# Designing a minibinder against the endoribonuclease YoeB

The target was the bacterial endoribonuclease YoeB.

Target sequence: MNWNLVYTKQAQKDAKKLAASNLKDKAQSLLDIIQINPFQNPPPYEKLVGDLERAYSRRINIQHRLVYEVIESENTAKILRMWTHYE

Starting binder: DEEDDGEISINVDDKTLRIKIERGKITVTVDFTEKQFKALKKIAKKEGVSLLGFLFWTIVHIVNQ

A model of the two together, with the target as the first chain:
């Protein structure tokens, strides 16, 4: 059974930036993986700490990450960001 | 005229497809028939993309202009 994917408004805004870039395919491959199993490894993911409980990050490239929250009780992965970069 | 607020939910199983779009206080839920689901899978395959990807990117284009 696949996971339900929920995309926040911010993730939708991020997706528009990805659609204009060469990173769309990589981002979509990670979303496809999350739909099957949010904890699949490989590819690796990182558990985020701090204020965001149950939040995880997967690398799109060296600069951008896909950030999502896993809500196991609802079989749902909530996509929070798709265009996050380190500065 | 409530803009920019809302989530998109895409639930794809073996034989079922449900899409839910929230915009402000309005929620639209679409349940696809098995025939519609199969047709969408053919389109995605022809485009060389996953069904999830085809649906998400199409919806984002439509609802966010």

Every structure and effect on binding described here came from computation, not experiment.

## Helix 2 and strand 1

Judged against the starting template, phenylalanine in place of Leu52 with leucine in place of Phe56 gave much weaker predicted binding. Both sit in the binder's helix 2. Leu52 had packed against target Leu5, Leu31 and Gln35, and Phe56 against target Tyr7, Ala15 and Met82. The new side chains lost Leu31 and Ala15 respectively, suggesting that shape mattered as well as hydrophobicity.

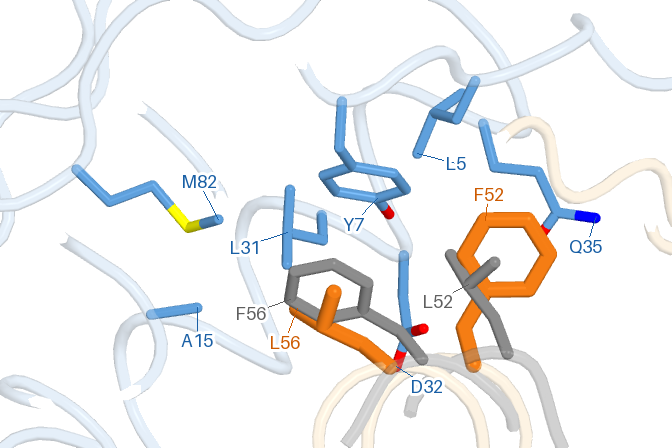
Phenylalanine in place of Leu52 and leucine in place of Phe56 near target Leu5, Tyr7, Ala15 and Leu31, with old side chains gray, new ones orange and target residues blue. These views use one predicted model apiece and draw its polar contacts as dashes; the description keeps to bonds found in a majority of the models.

The modeled complex suggested that asparagine in place of Glu7, with glutamine in place of Gly53, loosened binding. On strand 1, Asn7 still touched target Val6 but, being neutral, could not keep the salt bridge to target Lys78. Gln53 added helix packing against target Gln28, apparently too little to compensate.

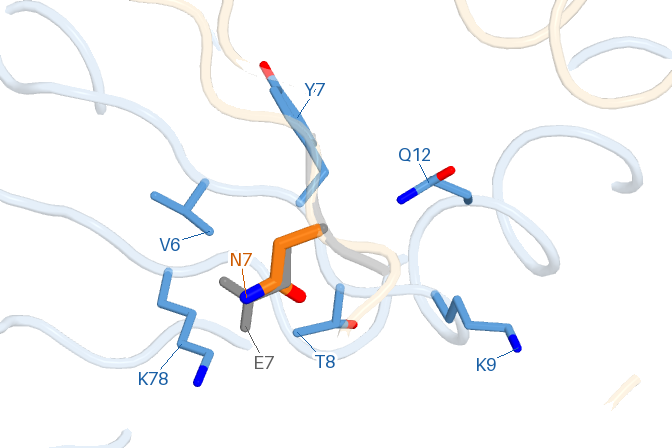
Asparagine in place of Glu7, with target Val6 and Lys78.

Glutamine in place of Gly6 with phenylalanine in place of His61 was predicted to enhance affinity, and this design became the template. Gln6 kept glycine's backbone hydrogen bond to target Gln12, added a side-chain bond to it, and gained packing and backbone pairing with target Lys9. His61 had made no steady contact, whereas Phe61 lay against target Lys16 and Ala19, whose aliphatic carbons suit an aromatic ring. Either substitution could have driven the gain.

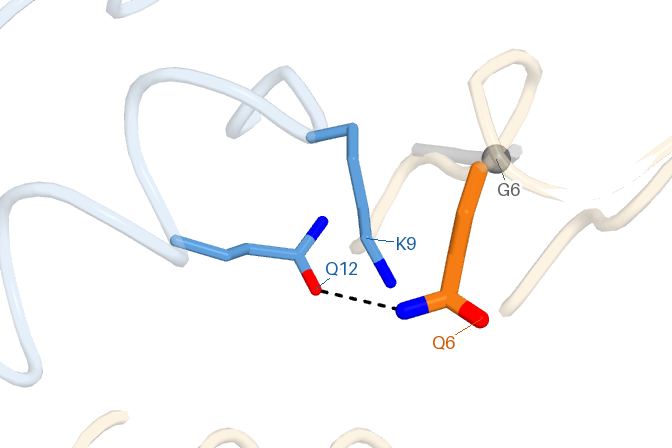
Glutamine in place of Gly6, with target Lys9 and Gln12.

For aspartate in place of Ser50 with valine in place of Leu52, the predicted result was a large loss. Ser50, in a binder loop, had hydrogen-bonded to target Asp32, and aspartate put a like charge there instead. The shorter Val52 lost target Leu5 and Leu31 and only grazed Gln35. Repulsion and poorer packing probably both contributed.

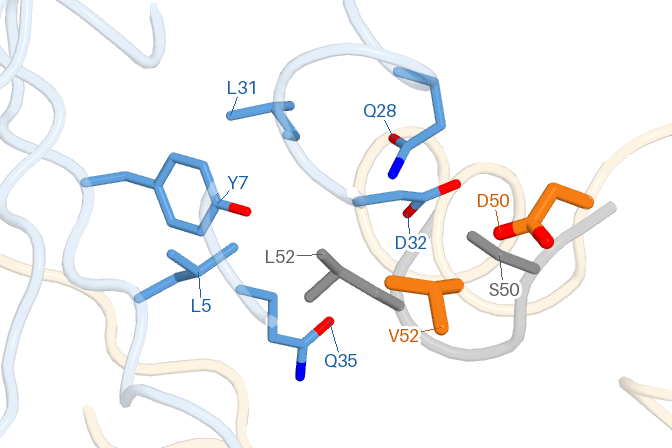
Aspartate in place of Ser50 and valine in place of Leu52, with target Leu5, Leu31, Asp32 and Gln35.

Aspartate in place of Glu3 with glutamate in place of Ser9 made a much worse predicted binder, which could not be placed reliably on the target. Glu3, in a loop, had no steady contact, and Ser9, on strand 1, only brushed target Asn4, Leu5 and Val6. Those sparse contacts did not explain the result.

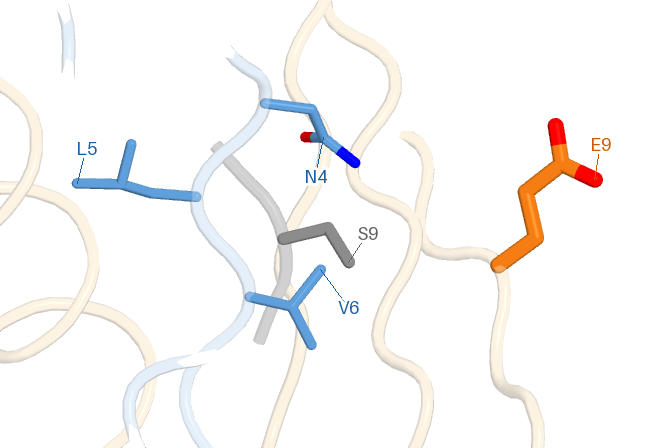
Glutamate in place of Ser9, overlaid on the template's pose, with target Asn4, Leu5 and Val6.

With phenylalanine in place of Leu52 and histidine in place of Phe56, the binder was expected to bind far worse. This time Phe52 kept leucine's partners and also reached target Asp32. His56 packed against and hydrogen-bonded to target Tyr7 but lost Ala15 and Met82, so a smaller, polar ring seemed a poor match for that nonpolar patch. Binder Ile8 also lost its packing against target Tyr7.

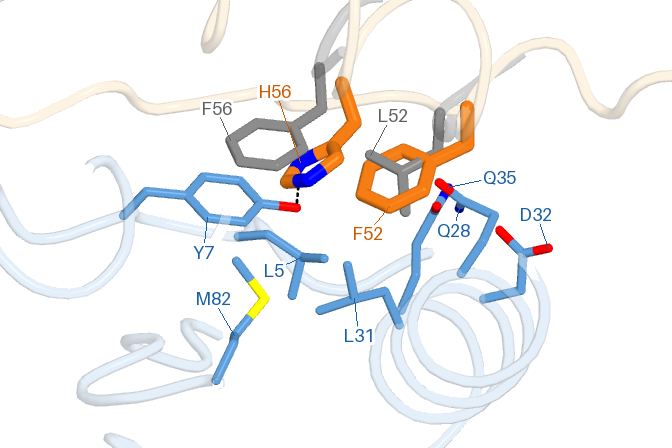
Phenylalanine in place of Leu52 and histidine in place of Phe56, with target Leu5, Tyr7, Leu31 and Met82.

## The target's N-terminus and first strand

Compared with the template, glutamate in place of Asp13 with alanine in place of Leu17 improved predicted binding, and both were carried forward in a new template. Glu13, in the loop after strand 1, kept aspartate's hydrogen bond to the backbone of target Asn2. With its extra methylene, it also packed against target Met1 and Asn2. Position 17, on strand 2, had no steady target contact before or after. The longer reach was the more visible explanation, though an indirect effect of Ala17 remained possible.

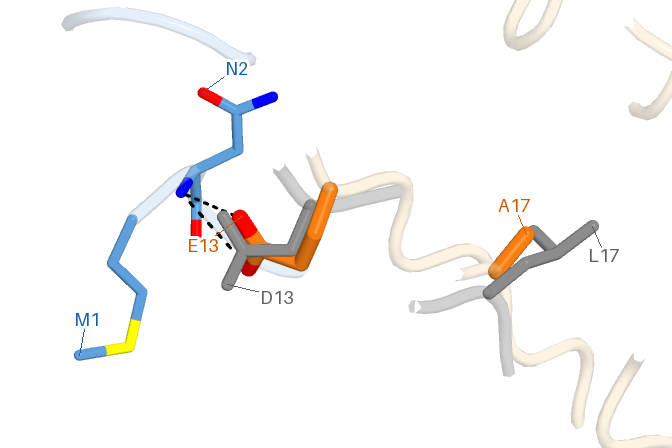
Glutamate in place of Asp13 and alanine in place of Leu17, with target Met1 and Asn2.

Modeling indicated that leucine in place of both Val12 and Glu13 greatly loosened binding, leaving no trustworthy pose. Val12 had bonded to target Asn2 through its backbone. Leucine at 13 could not supply glutamate's side-chain hydrogen bond, and leucine at 12 traded a strand-favoring, beta-branched residue for a bulkier one. Either may have unsettled this end of the strand.

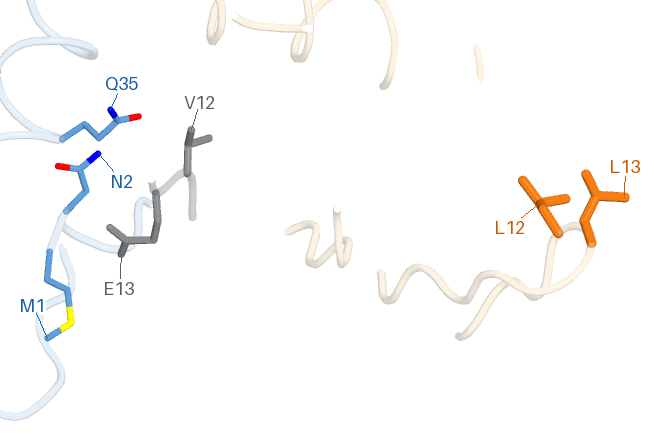
Leucine in place of Val12 and Glu13, overlaid on the template's pose, with target Met1 and Asn2.

Methionine in place of Ile8 with leucine in place of Glu13 was predicted to reduce affinity sharply, again without a dependable pose. Ile8 had paired backbones with target Tyr7 and packed against Tyr7 and Gln12. Flexible methionine may have held that arrangement poorly, but the missing carboxylate at 13, shared with the previous design, was an equally plausible cause.

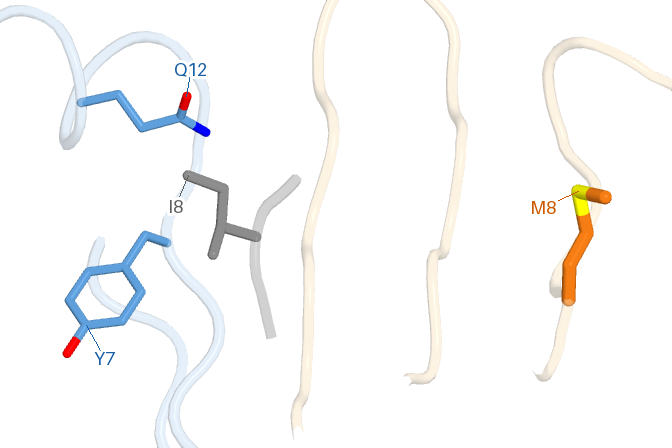
Methionine in place of Ile8, overlaid on the template's pose, with target Tyr7 and Gln12.

## Strand 1 and the region around target Asp32

The computed verdict on aspartate in place of both Glu7 and Ser50 was a large loss. Asp7 retained the packing against target Val6 and the salt bridge to Lys78. Asp50 again replaced a hydrogen bond to target Asp32 with a like charge, and nearby binder Leu52 lost target Leu31. That made position 50 the likelier cause.

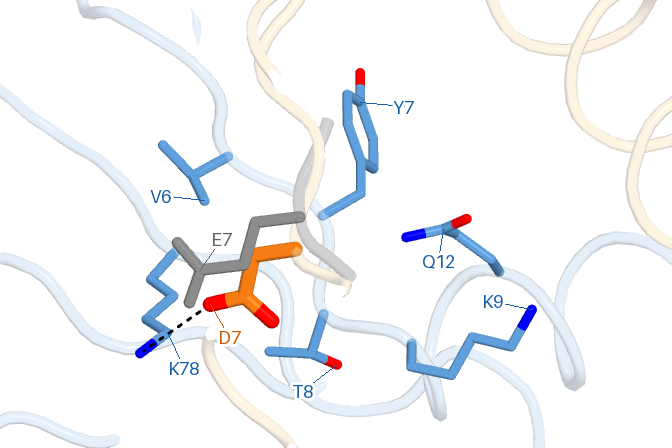
Aspartate in place of Glu7, with target Val6 and Lys78.

Alanine in place of Val12 with proline in place of Leu52 gave a far poorer predicted binder. Ala12 kept the backbone bond to target Asn2, although neighboring Glu13 lost its packing against the target's N-terminus. Pro52 touched target Gln35 but not Leu5 or Leu31. Like valine, it appeared too short to reach those leucines.

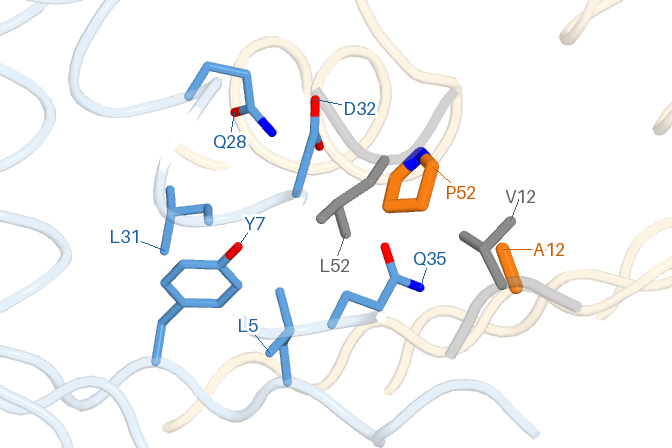
Alanine in place of Val12 and proline in place of Leu52, with target Leu5, Leu31 and Gln35.

Given alanine in place of Gln6 and phenylalanine in place of Leu52, the binder was expected to bind much less well. Ala6 kept the backbone bond to target Gln12 but lost the side-chain bond and the pairing with target Lys9. Phe52 retained leucine's partners and added target Asp32. However, binder Ile8 lost its packing against target Tyr7, as in both earlier Phe52 designs, hinting that the larger ring shifted the fit.

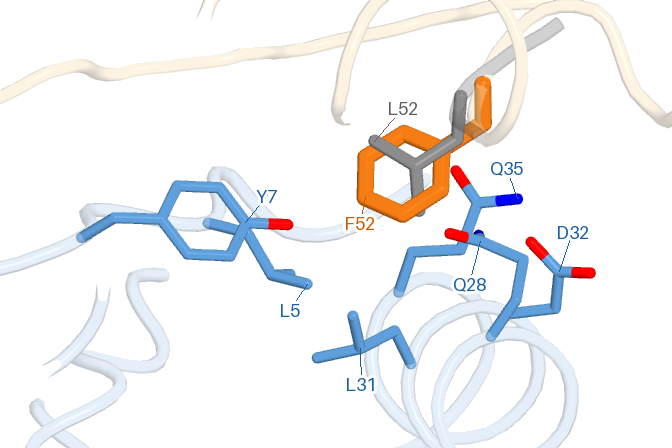
Phenylalanine in place of Leu52, with target Leu5, Tyr7, Leu31, Asp32 and Gln35.

## Along strand 1 and helix 2

Relative to the template, valine in place of both Ile8 and Phe61 diminished predicted binding. Val8 preserved the backbone pairing with target Tyr7 and the packing against Gln12 but, one carbon shorter, no longer packed against Tyr7. Val61 gave up target Lys16 and Ala19 entirely. Both side chains stayed hydrophobic, so lost reach was the probable cost.

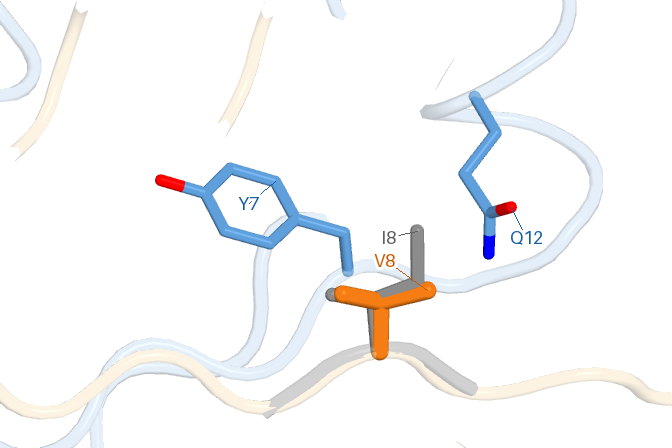
Valine in place of Ile8, with target Tyr7 and Gln12.

The model suggested that phenylalanine in place of Glu13 with leucine in place of Gly53 weakened binding greatly, and no convincing pose emerged. Phenylalanine could not reproduce glutamate's hydrogen bond to the backbone of target Asn2. Gly53 had lain just within reach of target Gln28 and Asp32, so leucine may have crowded that polar surface.

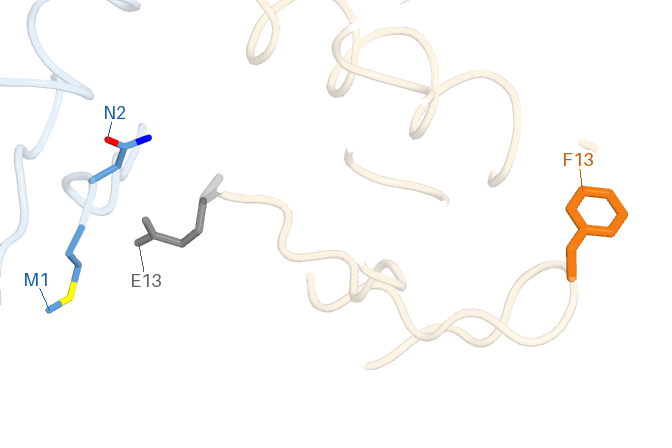
Phenylalanine in place of Glu13, overlaid on the template's pose, with target Met1 and Asn2.

Leucine in place of Ser9 with proline in place of Val63 was predicted to lower affinity. Leu9 packed against target Asn4 and Val6, which serine had only skimmed. Pro63 lost valine's faint contact with target Gln12, and neighboring binder Asn64 lost its hydrogen bonds to target Lys9, Gln12 and Lys16. Proline lacks the amide hydrogen needed for helical bonding and probably distorted the end of helix 2.

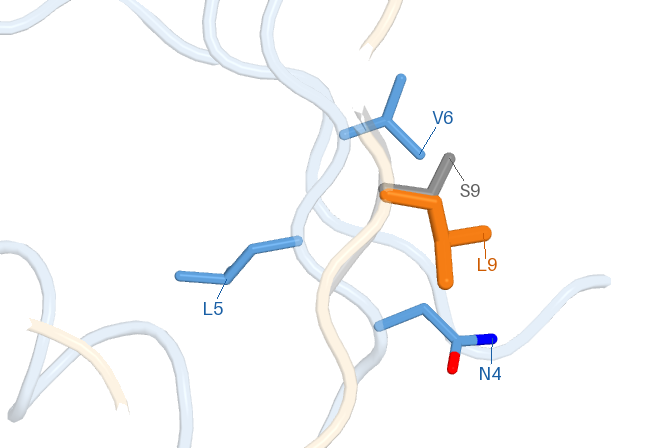
Leucine in place of Ser9, with target Asn4 and Val6.

For glutamine in place of Asn11 with leucine in place of Val12, the prediction was a large loss, with no reliable placement on the target. Asn11 had only lightly touched target Asn2, Trp3 and Asn4, and Val12's bond to Asn2 used its backbone, so the contacts explained little. Both Leu12 designs lacked a credible pose, which cast suspicion on that substitution without isolating it.

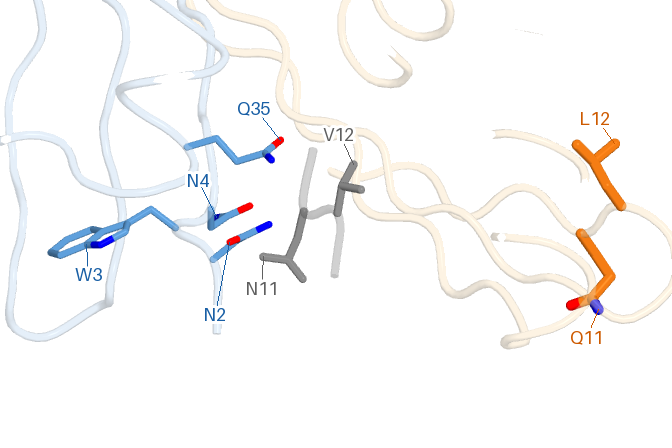
Glutamine in place of Asn11 and leucine in place of Val12, overlaid on the template's pose, with target Asn2, Trp3 and Asn4.

## What YoeB wants from a binder

The best design carried Gln6, Glu13, Ala17 and Phe61. It had a confidently modeled interface and was predicted to bind far better than the starting binder.

Final binder: DEEDDQEISINVEDKTARIKIERGKITVTVDFTEKQFKALKKIAKKEGVSLLGFLFWTIVFIVNQ

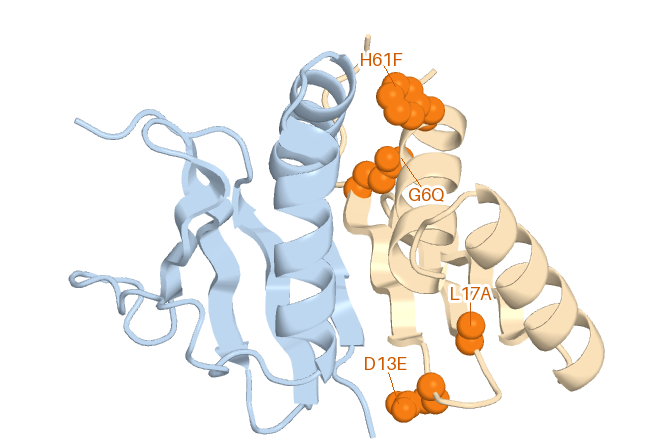
The whole final complex, with the target pale blue, the binder pale orange and side chains that differ from the start as orange spheres.

Every design combined substitutions, so preferences at single positions were inferred. The predictions favored a binder strand paired with target Leu5, Tyr7 and Lys9 through Ile10, Ile8 and Gln6. Along it, they favored glutamine at 6 for target Gln12, an acid at 7 for target Lys78, isoleucine at 8 against target Tyr7, and valine at 12 followed by glutamate at 13 for the target's N-terminus.

In and near helix 2, they favored a neutral hydrogen-bonding residue at 50 beside target Asp32, leucine at 52 against target Leu5 and Leu31, and phenylalanine at 56 and 61 for broad nonpolar contact. Three binder residues were never varied but also carried the interface: Trp57 against target Ala15, Ala19, Lys24 and Gln28, Val60 against target Gln12, and Asn64 bonding at the helix end.

The predictions disfavored an acid at 50, hydrophobic residues at 13, leucine at 12, smaller side chains at 8, 56 or 61, phenylalanine, valine or proline at 52, and proline at 63.